Designing a minibinder against a polymer-forming cytoskeletal protein

The target is a polymer-forming cytoskeletal protein from Gammaproteobacteria, or possibly one domain of it.

Target sequence: MVVNFNILKGNVSWNATVHQLNSDILLRHVLMKGNVANVNIEFSYCEKTCEGDIINEENQLIGNFSITH

Starting binder sequence: SEEEEAVEMLKDLVFAIILEVYRRRRRSGGISQAEIERIVDRRIDRARRTDGFTDERLIRKARELAKGLLLDIDDDRQFVRKYQNLVVFLQ

Modelled complex:
């Protein structure tokens, strides 16, 4: 599956092929390319829209992602 | 390719190990060697069962790489830097 990432700070966007959707894998990709140095990032996901939010430990939205198959 | 997929699985396994150990260490103010070994073993077992990661040479490599990285990680910036450097090295 392909994940499309968008980080709001600096308007950084990219995609990545992943073998499964889990928070550790999502975090790996955000830390590698998102210019983010915080490991306490959380992910939410809506199965109906295939979209999700990227949220820091202060409960602030820092980005979003979407899934395409 | 099988080789490219195996390298991605190696990266994922190393990341999962160091992330869980680092978070536990930060939350609890420290972590025992025994707790580290339990996390390592659980993550390897999950990779074998769930992800089909059965290459024992790469599993041993993941274990050694993860333990090495954890020696010098004191904060999130070092965590990211150390892991990024590992990913470049595995290229």
């Amino acid at each position: 599956m392909v994940v499309n990432f968008n980080i709001l700070k600096g308007n950084v966007s990219w995609n990545a092929t992943v073998h499964q959707l889990n928070s550790d894998i999502l975090l790996r990709h955000v830390l590698m390319k998102g210019n983010v140095a915080n490991v306490n990032i959380e992910f939410s996901y809506c199965e109906k829209t295939c979209e999700g939010d990227i949220i820091n430990e202060e409960n602030q939205l820092i980005g979003n992602f979407s899934i395409t198959h | 390719s099988e080789e490219e997929e195996a390298v991605e699985m190696l990266k994922d396994l190393v990341f999962a190990i160091i992330l869980e150990v680092y978070r536990r260490r930060r939350r609890s103010g420290g972590i025992s060697q025994a707790e580290i070994e339990r996390i390592v073993d659980r993550r390897i077992d999950r990779a074998r069962r769930t992800d089909g990661f059965t290459d024992e040479r790469l599993i041993r490599k993941a274990r050694e790489l993860a333990k090495g990285l954890l020696l010098d990680i004191d904060d999130d910036r070092q965590f990211v830097r150390k892991y990024q450097n590992l990913v470049v090295f595995l290229q």

None of these binders has been made or assayed, so all structures and effects on binding are computed predictions.

The first mutant is M9R+A66I+R77A, with the starting design as the reference. Binder residues M9 in helix 1 and A66 in helix 3 have no lasting contact with the target, and R77 in helix 4 only grazes target A37. Computed binding goes up, and this mutant becomes the reference. The new R9 lies against target H19, while I66 makes no steady contact and A77 still grazes A37. Elsewhere, binder K11 now rests against target R28, despite their like charges, and binder F79 loses its contact with target L31. The long arginine side chain reaching H19 is a plausible source of the gain, but the three changes come together and none can be credited alone.

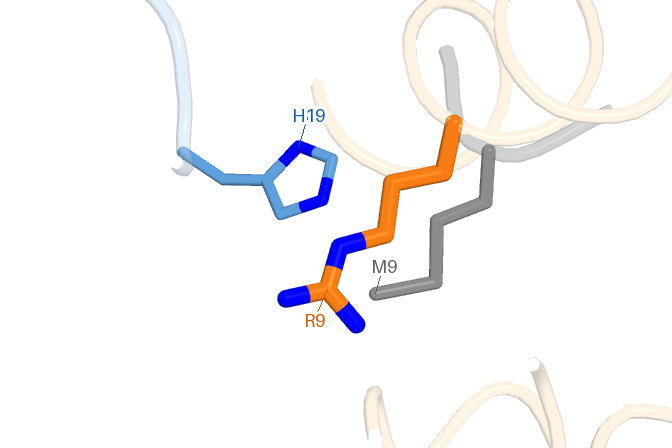
M9R beside target H19, with the old side chain in gray, the new one in orange and the target residue in blue. Here and below, any dashes link polar atoms that lie close in one sampled model; the text counts only contacts that most of the models share.

K11L+F15Q+L19Q changes three residues along binder helix 1. In the reference, K11 sits against target R28, F15 is nestled among target D24, L27, R28 and L31, and L19 touches target L27 and V39. The mutant is expected to be a much weaker binder, and the reference stays. It cannot be placed on the target with confidence, so there are no new contacts to interpret. Putting polar glutamines in place of two hydrophobic side chains probably spoils the cover over the target's leucines and valine, although the share of each change is unknown.

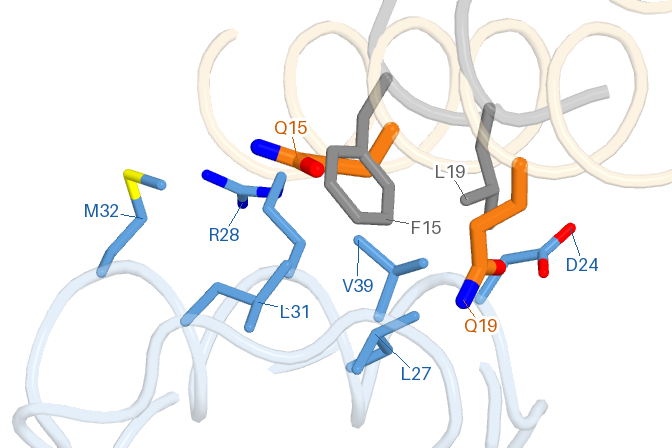
F15Q and L19Q, with the mutant laid onto the reference pose, near target D24, L27, R28, L31, M32 and V39.

L19N alters only the helix 1 leucine that touches target L27 and V39. The modelled interface deteriorates sharply, and the change is dropped. No reliable binding arrangement emerges. Asparagine is fairly close to leucine in shape but carries a polar amide, which is costly to bury between hydrocarbon side chains that offer no hydrogen bonds. This suggests that the binder depends heavily on a nonpolar contact at position 19.

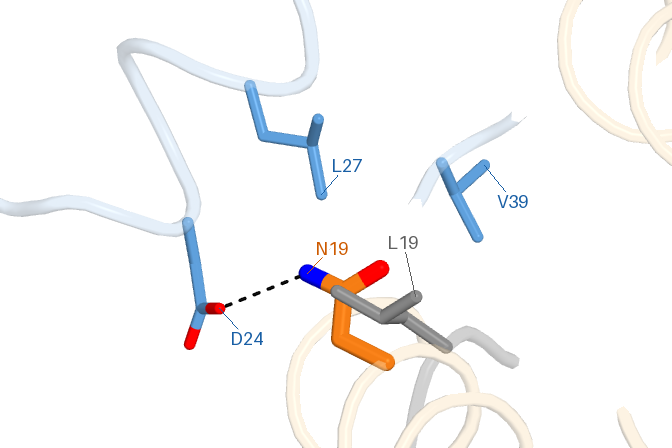
L19N with target D24, L27 and V39.

In D12K+L19Y+Q84H, the changes fall on binder helices 1 and 4. D12 forms a salt bridge with target R28 and touches target I25, L19 meets target L27 and V39, and Q84 leans on target M32. Computed binding goes down steeply, leaving the reference as it is. The mutant's position on the target is too uncertain to assign contacts. Lysine at position 12 would turn an attraction to R28 into a repulsion, and tyrosine may be too bulky for the space that leucine fills. Either could account for the loss, and a contribution from Q84H cannot be excluded.

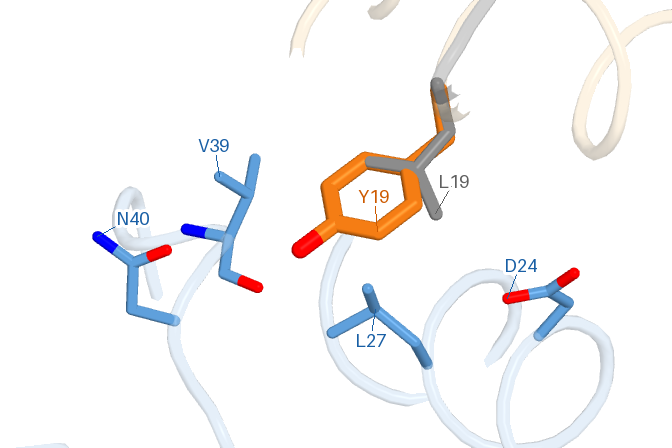
L19Y, with the mutant superimposed on the reference pose, near target D24, L27, V39 and N40.

E3R reverses a charge near the start of binder helix 1, where the glutamate has no steady contact with the target. This mutant is expected to be a stronger binder and takes over as the reference. R3 makes no steady contact either, so the contacts do not explain the gain. An effect on the binder's overall charge or on the helix itself is possible.

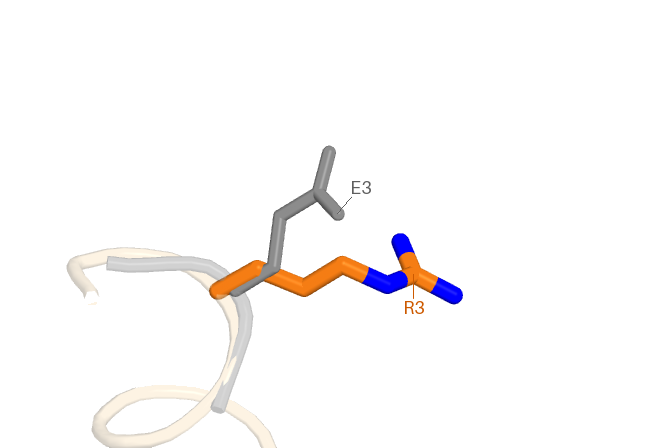
E3R, with no target residue near enough to be drawn.

Q84F puts an aromatic ring in binder helix 4, in place of a glutamine that rests on target M32. The modelled interface deteriorates, and Q84 is retained. F84 touches the same methionine and finds no additional partner. Phenylalanine often pairs well with methionine, so the contacts offer no clear reason for the loss, but a large, rigid ring may fit this spot less easily than a flexible glutamine.

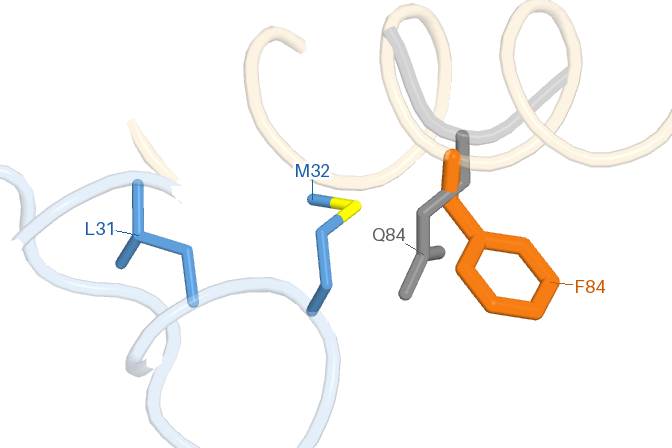
Q84F beside target L31 and M32.

L19A trims the binder leucine that lies against target L27 and V39 to a methyl group. A much weaker binder is expected, and the reference is unchanged. The prediction gives no trustworthy placement on the target. Alanine is nonpolar and well suited to a helix, so the likely problem is lost volume: position 19 seems to need enough reach to fill the space between its two partners.

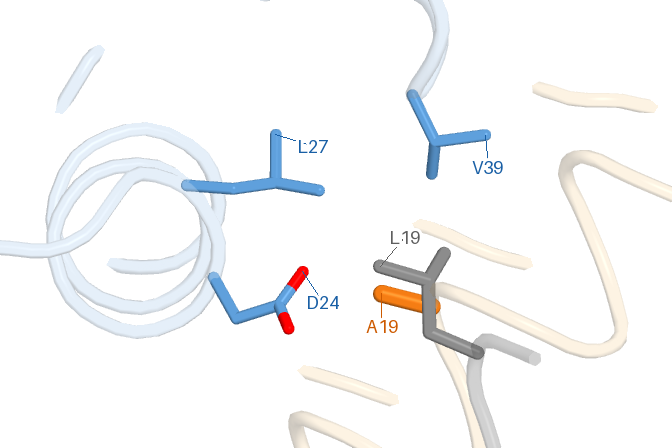
L19A with target D24, L27 and V39.

R9M+K11L+D51Q removes three charges from the binder. In helix 1, R9 touches target H19 and K11 lies against target R28, while D51 in helix 2 hydrogen-bonds to target Q20. Computed binding goes down by a wide margin, and the mutant is set aside. M9 has no steady contact, L11 only brushes R28, and Q51 hydrogen-bonds to H19 instead of Q20. Binder Q84 also gains a hydrogen bond to the backbone of target L31. Removing the like-charge pair at K11 might look helpful, but any benefit appears to be outweighed by the lost contacts, whose separate costs cannot be told apart here.

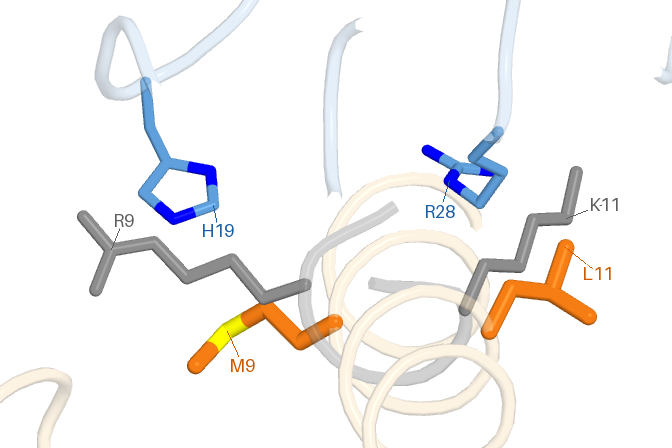
K11L and R9M with target H19 and R28.

R3E+R9M+Y83F restores two starting residues in binder helix 1 and removes a hydroxyl group in helix 4. R3 has no steady target partner, R9 touches target H19, and Y83 lies across target R28 and M32. The mutant is expected to be a weaker binder, so it is not carried forward. E3 stays out of contact, M9 hardly reaches H19, and F83 keeps both of the tyrosine's partners. Binder Q84 again picks up a hydrogen bond to the backbone of target L31. Since E3R alone raises computed binding, undoing it probably explains some of the loss, and the looser contact with H19 may add to it.

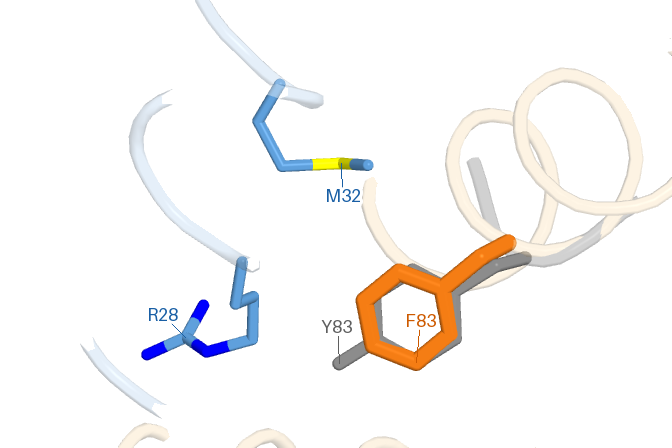
Y83F with target R28 and M32.

The next mutant is D12N+L19M+A77K. In the current reference, binder D12 hydrogen-bonds to target H19, touches target I25 and forms a salt bridge with target R28. Binder L19 meets target L27 and V39, and binder A77 skims target A37. The modelled interface deteriorates severely, and the reference holds. No dependable complex is predicted. Asparagine lacks the charge needed for the salt bridge, and methionine, though hydrophobic, is longer and more flexible than leucine. With three changes at once, it remains open whether methionine alone would be tolerated.

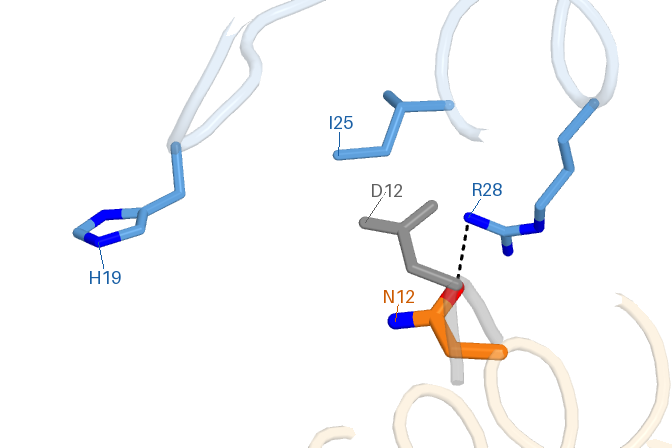
D12N among target H19, I25 and R28.

I18M+L70P+Y83F involves three different parts of the binder. I18 in helix 1 and L70 in a loop have no lasting target contact, while Y83 in helix 4 rests on target R28 and M32. The modelled interface improves, and all three changes pass into the new reference. M18 and P70 make no steady contact, F83 keeps the same two partners, and binder F79 regains its contact with target L31. The changes may subtly adjust how helix 4 sits on the target's hydrophobic surface, though none is tested alone. Y83F appears in both a gain and a loss, which suggests only that the hydroxyl is not essential.

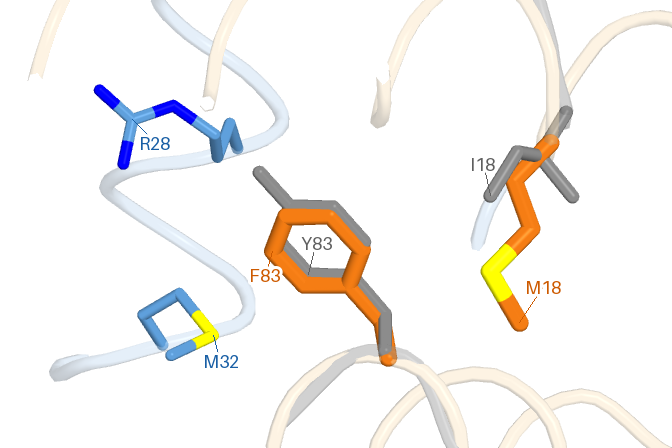
Y83F and I18M, with target R28 and M32.

A77R returns the starting arginine to binder helix 4, where alanine makes only glancing contact with target A37. Computed binding is essentially unchanged, and the reference keeps A77. The arginine's contact with A37 is just as marginal. This position seems to lie at the rim of the interface, where size and charge matter little, which hints that the first mutant's gain comes from M9R, A66I or both.

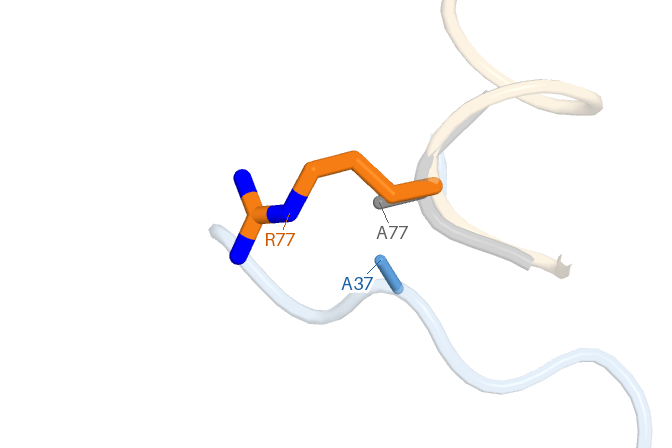
A77R beside target A37.

Q84G removes the side chain of the binder glutamine that leans on target M32. The mutant is expected to bind about as well as the reference, which stays in place. G84 is left with only a faint contact to M32. The glutamine side chain therefore appears to contribute little, and the earlier loss with phenylalanine more likely reflects a poor fit of the ring than a need for glutamine.

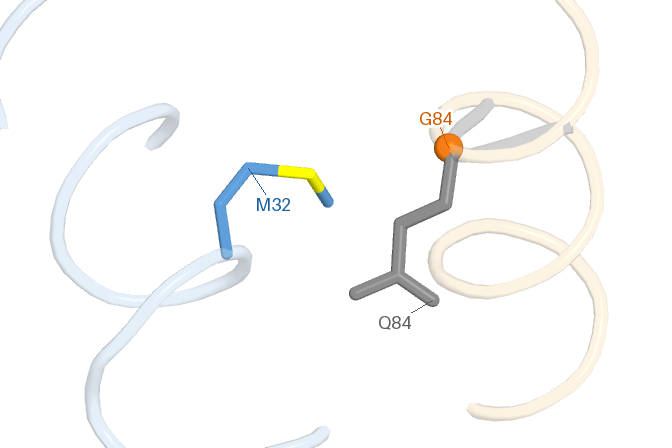
Q84G beside target M32.

Y22N replaces a tyrosine in binder helix 1 that touches target V39. The modelled interface holds roughly level, and the change is not adopted. N22 has no steady contact with the target. Binder L19, D76 and F79 also lie against V39, which may be why the tyrosine's contribution can be spared.

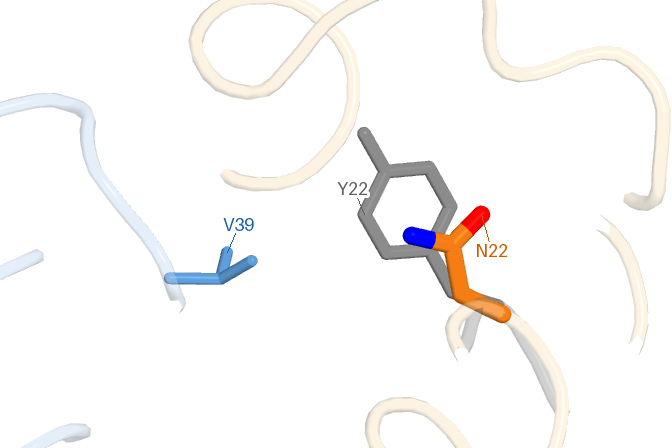
Y22N beside target V39.

E8D+L19R+V80R shortens one acidic side chain of the binder and introduces two arginines. In helix 1, E8 forms a salt bridge with target R28 and L19 touches target L27 and V39. In helix 4, V80 sits against target L31 and A37. Computed binding goes down a long way, and the reference is kept. D8 preserves the salt bridge. R19 pairs with target D24, touches L27 and hydrogen-bonds to the V39 backbone, while R80 hydrogen-bonds to the L31 backbone and touches target M32. Binder R23 loses its own hydrogen bond to the V39 backbone, and the charge of binder K11 is no longer close to R28. The new polar contacts probably fail to repay the cost of putting large charged groups on a hydrophobic patch. That reading fits the other results at position 19, although V80R and E8D may share the blame.

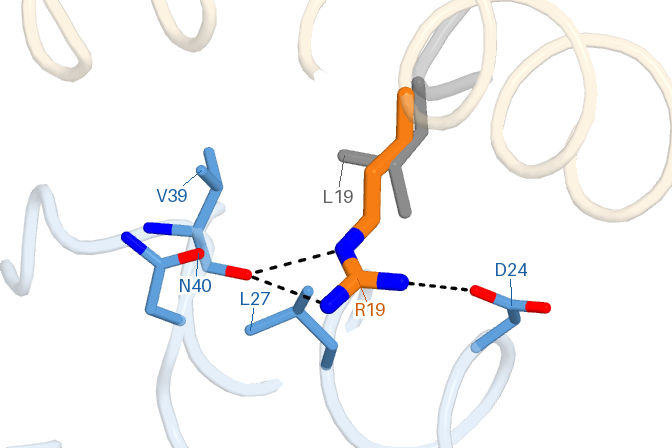
L19R with target D24, L27, V39 and N40.

D76M changes an aspartate in binder helix 4 that lies against N38 and V39 in a target loop and hydrogen-bonds to the V39 backbone. The result is expected to be a far weaker binder, and D76 stays. M76 still touches both loop residues, but the hydrogen bond is gone, and binder F79 loses contact with target L31. A carboxylate is a good acceptor for a backbone NH group, so the aspartate likely pins helix 4 to the loop in a way that methionine cannot.

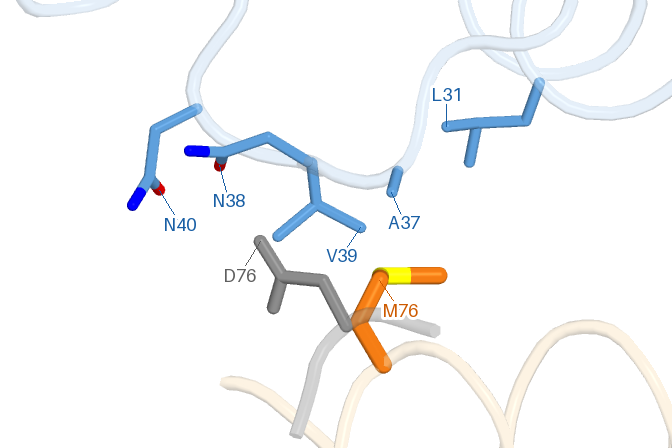
D76M with target L31, A37, N38, V39 and N40.

The best design overall is the last reference, which carries E3R+M9R+I18M+A66I+L70P+R77A+Y83F. It is expected to be a much stronger binder than the starting design, and its interface is predicted with confidence.

Final binder sequence: SEREEAVERLKDLVFAIMLEVYRRRRRSGGISQAEIERIVDRRIDRARRTDGFTDERLIRKARELIKGLPLDIDDDAQFVRKFQNLVVFLQ

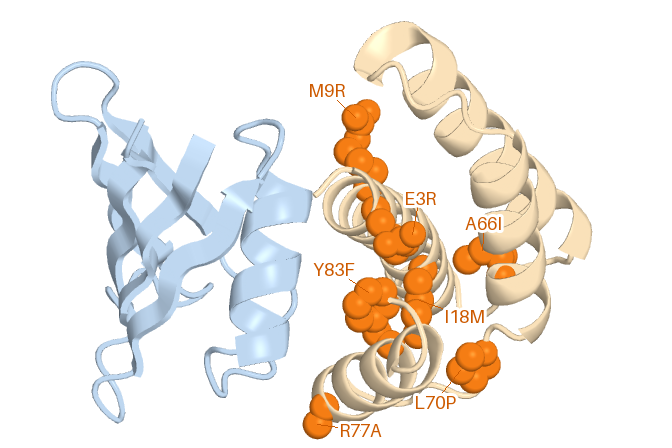
The whole final complex, with the target in pale blue, the binder in pale orange and the side chains that differ from the start as orange spheres.

For this target, the predictions favor a binder whose helices 1 and 4 cover target L27, L31, M32 and V39 with well-fitted hydrophobic side chains: leucine at 19, phenylalanine at 15 and 79, valine at 80 and an aromatic ring at 83. The evidence is clearest for binder L19, where either asparagine or alanine alone sharply lowers computed binding and every combination that replaces it also fares badly. The case for the others rests on their contacts and, for some, on combined changes.

Around that patch, the predictions favor specific polar partners. Binder D76 and R23 hydrogen-bond to the backbone of target V39, with the aspartate's importance supported by a single change. Acidic residues at binder positions 8 and 12 pair with target R28, binder R43 pairs with target D24, and binder R9 reaches target H19. Arginine is also preferred at binder position 3, for reasons the contacts do not show, while positions 22, 77 and 84 allow some latitude. The changes to avoid in the binder are small, polar or charged residues at 19, loss of the hydrogen bond at 76, a bulky ring at 84 and, less certainly, loss of the negative charge at 12.